Variants of a minibinder against Roseomonas UPF0178 protein EAH89_14120

The target was the UPF0178 protein EAH89_14120 from Roseomonas.

Target sequence: MSAPHLYVDGDACPVRDEAFRVAERHGLPVTVVANGSRGVRLPDWVRRVIVADGPDVADDWIADSIRPGDICVTADIPLASRCLAAGGHAVSPSGKVWDTTNIGQALAGREISRHMREVTNGQTRHSSFSADNRSRFLQALETTVQRAMRGPAPPPPAMPDFFSD

Starting binder sequence: MSREERIRILEEWLERGKRELEEALRRGDGKVLYYYFLMYQIATIIQALGELYPEEERERKAKERLKEYQELFEKVKEEVKRQERQ

Predicted structure:
């Protein structure tokens, strides 16, 4: 049984060094996929893949490469969904753990929010990263790695009762 | 109500929701937000089922439901694109 492979989506991932730290502790191979700059130094044990420019080229590369049990670090919900469908795991840089039961609401909710903003002519998606985000990410990735090394993901937490109210 | 009966009811609601969405897509007269609210409702039912399926089936069933969901999502996106070109 081979170790999970960790994919990092993009050269601007704000938690890249955190991901390397967790992966190194567990002996996981890591690939960083980016569509351009190579100005950032990577550890010699980390694989760098440079893809052609384009909005989805890096995402397609990861989704085509990921295998059951592998882990993807990405802020892109559609990529996370593709990774989950392939049997992999997905964690956002903010520490959100995606799984096959919560990703559908995120996909639909993202589109609802986008259309509501277009109606109000608003611009959103203003992100800032904090020490709290990095701590949440470290915990989420550590938990995800341990699940990946044991096999299938454990059951999700107890469901809120939306239908019994 | 037993877990098995709750699963059966939710699976019926899921199939009904999928049929409603597919019918609306076939007619081509739905509002964009209507399609995505239906997608959200379908996702909510799938989430509830994921908590109820027996442990030995849970991962297999969740993967099947996600694949079905992704296929519907692509159909919705195609219809939205079609409406924007009118």
């Amino acid at each position: 049984m081979s170790a999970p492979h960790l994919y990092v989506d993009g050269d601007a991932c704000p938690v890249r060094d955190e991901a390397f730290r967790v992966a190194e502790r567990h002996g996981l191979p890591v690939t960083v996929v980016a569509n351009g700059s190579r100005g950032v130094r990577l550890p010699d044990w980390v694989r760098r893949v440079i893809v052609a420019d384009g909005p989805d080229v890096a995402d397609d590369w990861i989704a085509d490469s990921i295998r059951p049990g592998d882990i993807c670090v990405t802020a892109d919900i559609p990529l996370a969904s593709r990774c989950l469908a392939a049997g992999g795991h997905a964690v956002s840089p903010s520490g959100k753990v995606w799984d096959t039961t919560n990703i559908g609401q995120a996909l639909a909710g993202r589109e609802i929010s986008r259309h509501m903003r277009e109606v109000t002519n608003g611009q959103t998606r203003h992100s800032s990263f904090s020490a709290d985000n990095r701590s949440r990410f470290l915990q989420a990735l550590e938990t995800t790695v341990q699940r990946a090394m044991r096999g299938p993901a454990p059951p999700p937490p107890a469901m809120p009762d939306f239908f019994s109210d | 109500m037993s877990r098995e009966e709750r699963i059966r009811i939710l699976e019926e609601w899921l199939e009904r929701g999928k049929r409603e969405l597919e019918e609306a897509l076939r007619r081509g007269d739905g509002k964009v937000l209507y399609y995505y609210f239906l997608m959200y409702q379908i996702a909510t039912i799938i989430q509830a089922l994921g908590e109820l399926y027996p442990e030995e089936e849970r991962e297999r069933k969740a993967k099947e439901r996600l694949k079905e969901y992704q296929e519907l999502f692509e159909k919705v996106k195609e219809e939205v694109k079609r409406q924007e070109r009118q």

All structures and effects on binding were computed from a model's assessment of the interface, and none was measured.

1. Y69→R replaced a tyrosine in binder helix 3 that lay against target G104 and hydrogen-bonded to its backbone. The variant was predicted to perform far worse than the starting design, which remained the current lead. The binder could no longer be placed reliably on the target. A flexible, charged side chain was probably a poor substitute for a ring covering the flat surface at a glycine.

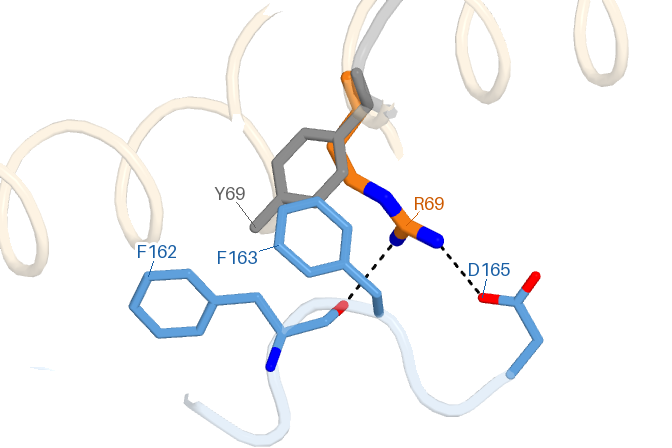
Y69→R near target F162, F163 and D165, with the old binder overlaid on the new pose, the old side chain in gray, the new one in orange and target residues in blue. Each close-up shows one of several predicted models, with close polar atoms joined by dashes; the text counts only contacts that most of the models share.

2. R58→M changed a binder helix 3 residue that had no persistent contact with the target. The sequence containing it was predicted to bind about as tightly as the current lead and was not kept. Methionine also formed no lasting contact, suggesting that charge mattered little here.

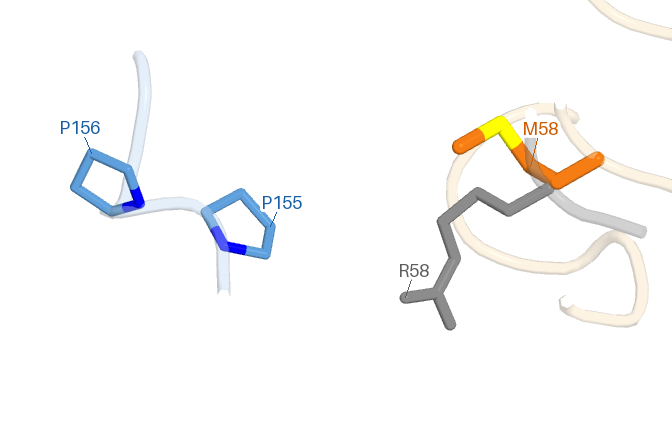
R58→M, shown with target P155 and P156.

3. K63→R exchanged a lysine in binder helix 3, also without a stable target contact, for another basic residue. Predicted affinity went up, and the variant became the current lead. The arginine grazed target L84, A85 and G87. Its longer reach and broad guanidinium group may have suited this helix end, where backbone carbonyls tend to be exposed, although such light contacts explained the gain only in part.

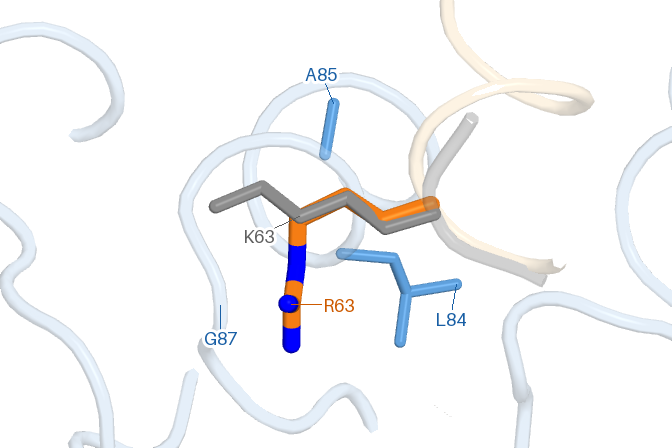
K63→R, shown with target L84, A85 and G87.

4. Q47→D altered a glutamine in binder helix 2 that rested on target T101 and hydrogen-bonded to target Q105. In modelled binding, the variant underperformed the current lead and was dropped. Aspartate stayed against T101 and formed a hydrogen bond to it, but lost the bond to Q105, probably because it was too short. Binder Y36 also lost contact with target H115.

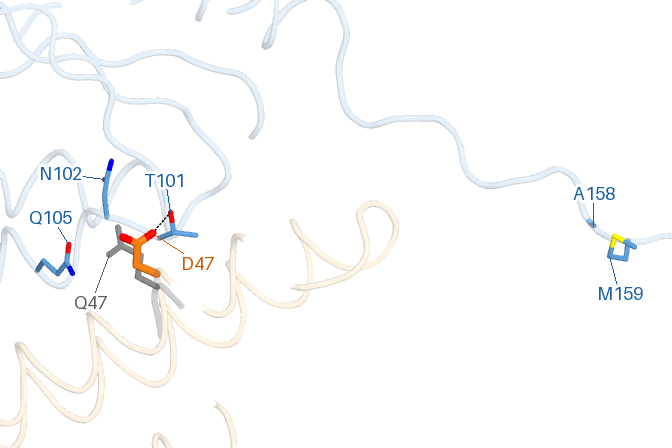
Q47→D, shown with target T101, N102 and Q105.

5. F73→H replaced a phenylalanine in binder helix 3 that contacted target L107 and E111. Computed binding was weaker than that of the current lead, which was retained. Histidine kept only the L107 contact, and binder Y36 again parted from target H115. The smaller, more polar ring presumably covered the leucine and the aliphatic part of the glutamate less well.

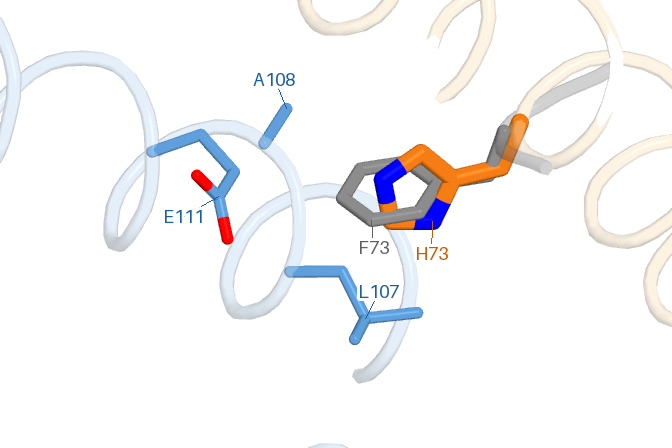
F73→H, shown with target L107, A108 and E111.

6. E59→G removed a side chain in binder helix 3 that did not consistently touch the target. The predicted effect on binding was neutral, and the mutation was not carried forward. Glycine made no stable contact either. Elsewhere, binder L33 gained a contact with target M116 while binder Y36 lost target H115. Glycine can destabilize a helix, but no such cost was evident in this comparison.

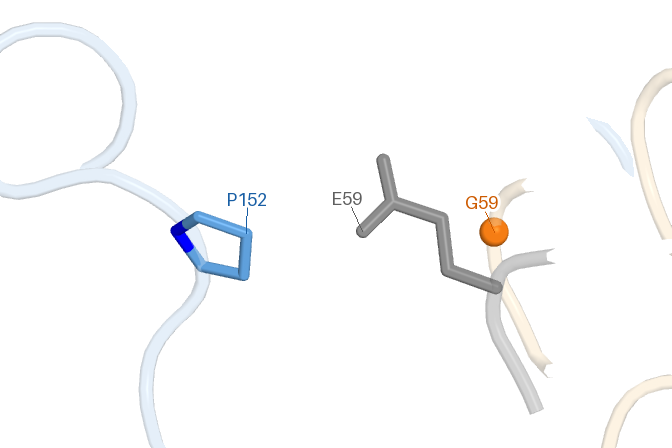
E59→G, shown with target P152.

7. M39→I put a branched side chain in place of a binder helix 2 methionine that only brushed target A108. The variant was predicted to perform on par with the current lead and was set aside. Isoleucine touched A108 just as lightly, consistent with a marginal position. The contact between binder Y36 and target H115 was lost without apparent penalty, so its loss alone was unlikely to explain variants 4 and 5.

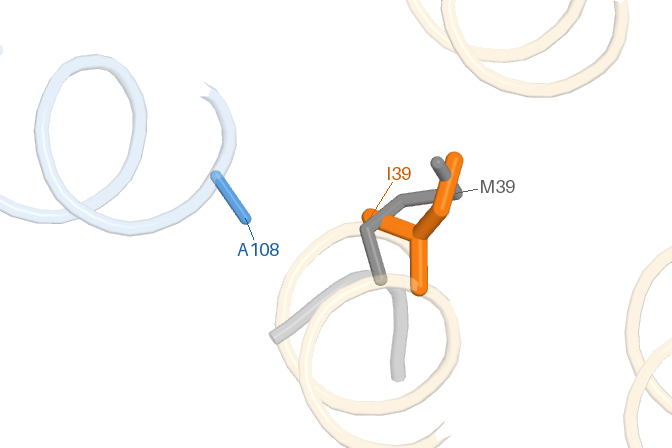
M39→I, shown with target A108.

8. Q47→E placed an acid of similar size at the binder glutamine that touched target T101 and hydrogen-bonded to target Q105. In the model, this sequence bound with essentially unchanged tightness, so the current lead kept glutamine. Glutamate preserved both interactions, while binder L33 gained target M116 and binder Y36 lost target H115. Set beside the aspartate variant, this suggested that reach mattered more than charge at position 47.

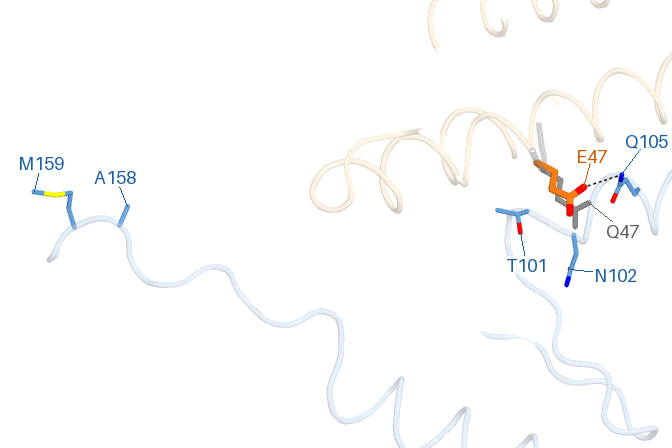
Q47→E, shown with target T101, N102 and Q105.

9. Y69→F removed the hydroxyl from the binder tyrosine, which in the current lead lay against target G104 and L107 and hydrogen-bonded to the G104 backbone. Predicted affinity rose, and the current lead became K63→R + Y69→F. Phenylalanine kept both packing contacts without the hydrogen bond. Together with the arginine result, this pointed to the ring as the useful feature. The hydroxyl's bond may not have repaid the cost of removing that group from water.

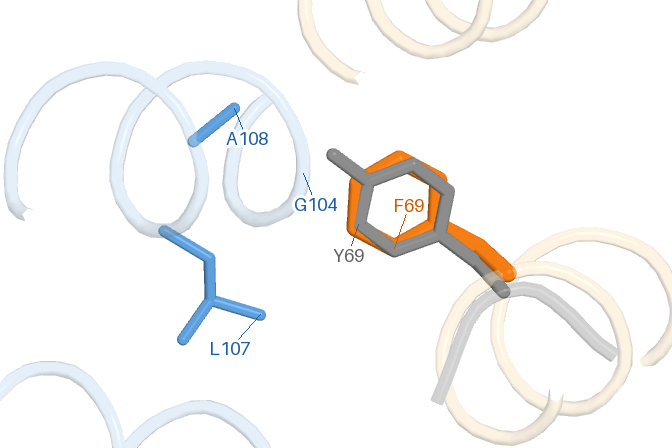
Y69→F, shown with target G104, L107 and A108.

10. T44→A shortened a threonine in binder helix 2 that hydrogen-bonded to target Q105. The variant's computed binding fell short of the current lead's, and it was not kept. Alanine still touched Q105 but had no hydroxyl to offer, and the bond from binder Q47 to Q105 disappeared as well. The threonine may have held the target glutamine in position for both partners.

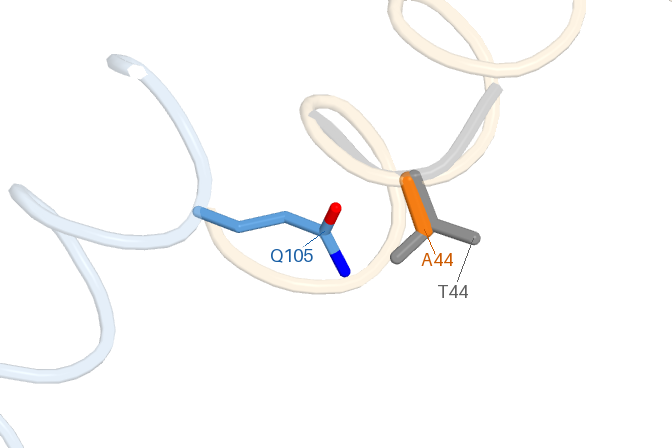
T44→A, shown with target Q105.

11. A43→L enlarged a binder helix 2 alanine that sat against target G104 and Q105. Predicted binding was far weaker than that of the current lead, and the variant was discarded. No reliable binding arrangement emerged. The two helices probably approached too closely here to admit a leucine.

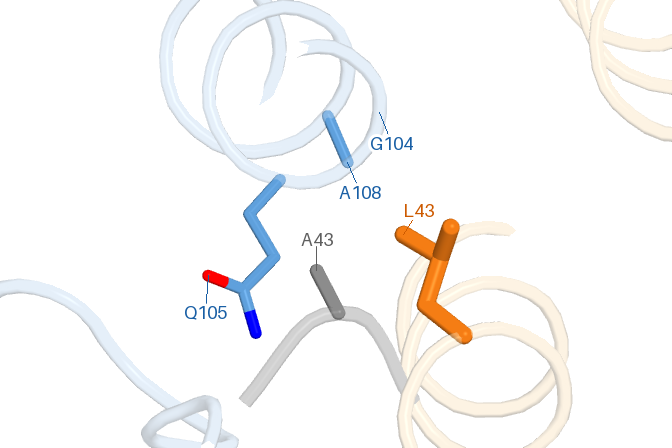
A43→L, shown with target G104, Q105 and A108.

12. Q70→L replaced a glutamine in binder helix 3 that hydrogen-bonded to both the backbone and the side chain of target S81. The computed effect on binding was positive, and the current lead became K63→R + Y69→F + Q70→L. Leucine nestled against S81, while binder R63 settled onto target G87 and binder K67 onto target A85. As at position 69, nonpolar packing appeared to be worth more than the hydrogen bonding it replaced, perhaps because it also seated nearby residues better.

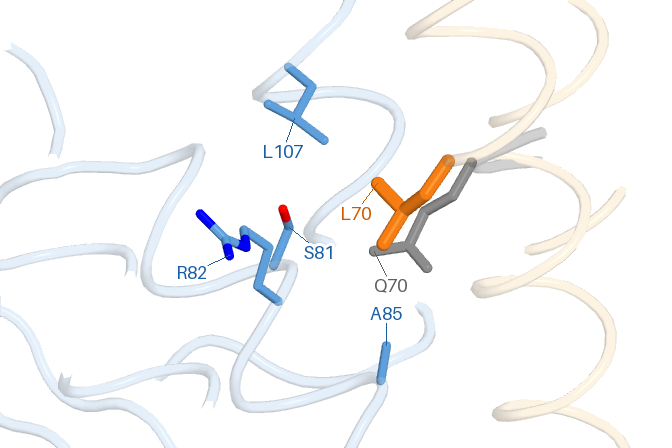
Q70→L, shown with target S81, R82, A85 and L107.

13. L70→F substituted an aromatic ring for the new binder leucine, which rested on target S81. The variant was predicted to perform far worse than the current lead, so leucine stayed. Phenylalanine reached target S81, A85 and L107, and binder R63 gained target T100. However, binder L66 lost target L84 and A85, and binder K67 also lost A85. The bulky ring probably made its own contacts at the cost of displacing the neighbouring part of helix 3.

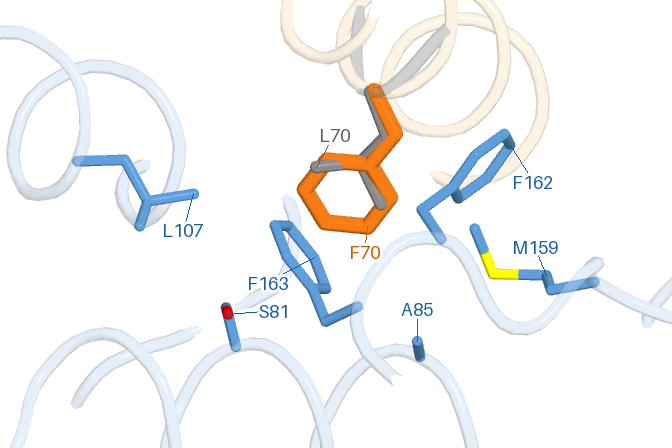
L70→F near target S81, A85 and L107, with the old binder overlaid on the new pose.

14. Q47→D was applied to the updated lead, in which the binder glutamine still touched target T101 and hydrogen-bonded to target Q105. The resulting sequence was predicted to bind more loosely than the current lead and was rejected. Aspartate retained only the packing against T101, and binder L33 lost contact with target M116. The repeated loss of the Q105 bond supported the inference that aspartate lacked the necessary reach.

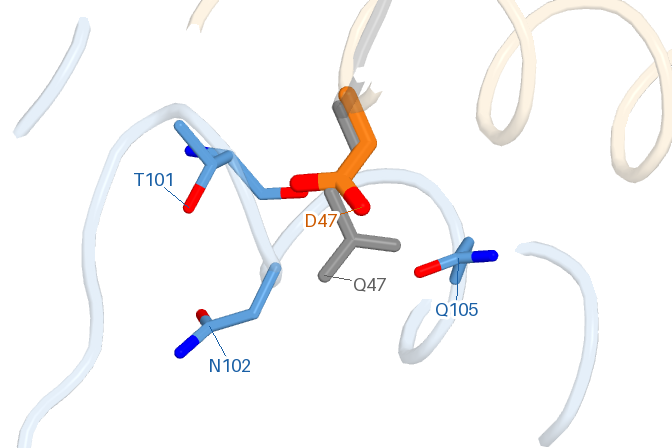
Q47→D, shown with target T101, N102 and Q105.

15. Y40→A truncated a tyrosine in binder helix 2 that spanned target Q105, A108, G109 and I112. Predicted affinity went down, and the current lead was unchanged. Alanine made only glancing contact with A108 and I112. The small target residues A108 and G109 probably left a hollow that a ring could fill and a methyl group could not.

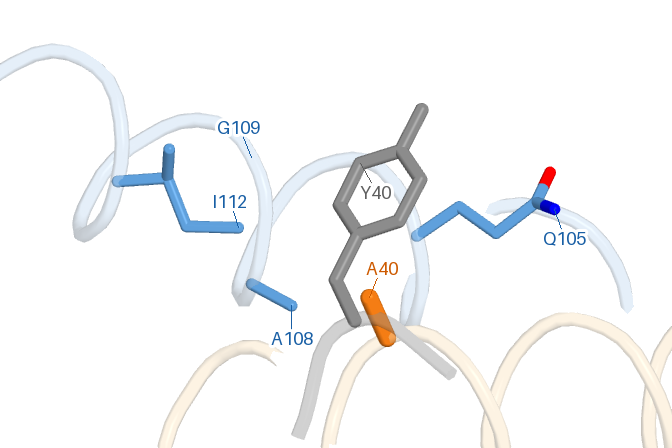
Y40→A, shown with target Q105, A108, G109 and I112.

The best design overall was variant 12, carrying K63→R + Y69→F + Q70→L. Its predicted binding was far better than that of the starting design, and its interface was modelled with confidence.

Final binder sequence: MSREERIRILEEWLERGKRELEEALRRGDGKVLYYYFLMYQIATIIQALGELYPEEERERKARERLKEFLELFEKVKEEVKRQERQ

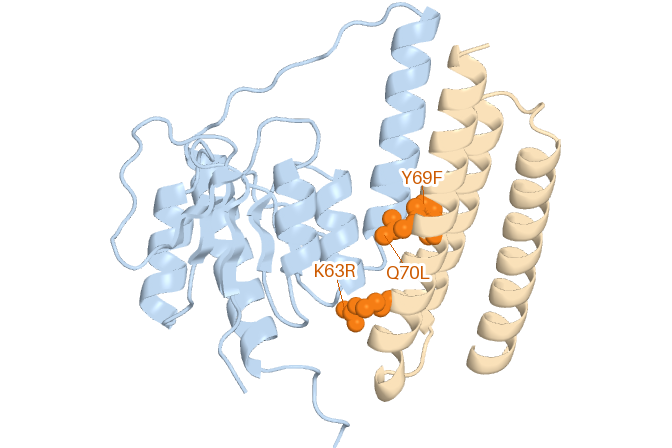
The final complex, with the target in pale blue, the binder in pale orange and the side chains of K63→R + Y69→F + Q70→L as orange spheres.

The predictions favored a largely nonpolar face on binder helices 2 and 3, with side chains closely sized to the target surface. On helix 2, they favored a large ring at 40 over target A108 and G109, a small residue at 43 against target G104, and hydrogen bonds to target Q105 from threonine at 44 and glutamine or glutamate at 47. Binder V32, L33, Y36 and F37 together covered target E111, I112, H115 and M116, but were not varied.

On helix 3, the predictions favored phenylalanines at 69 and 73 around target L107, leucine at 70 against target S81, and arginine at 63, which in the final model hydrogen-bonded to the backbone of target L84. Binder L66 and K67, also not varied, completed the packing around target A85. The mutations tried at binder positions 39, 58 and 59 made little difference. The predictions most strongly disfavored arginine at 69 and excess bulk at 43 or 70, and also disfavored alanine at 40 or 44, the short aspartate at 47 and the more polar histidine at 73.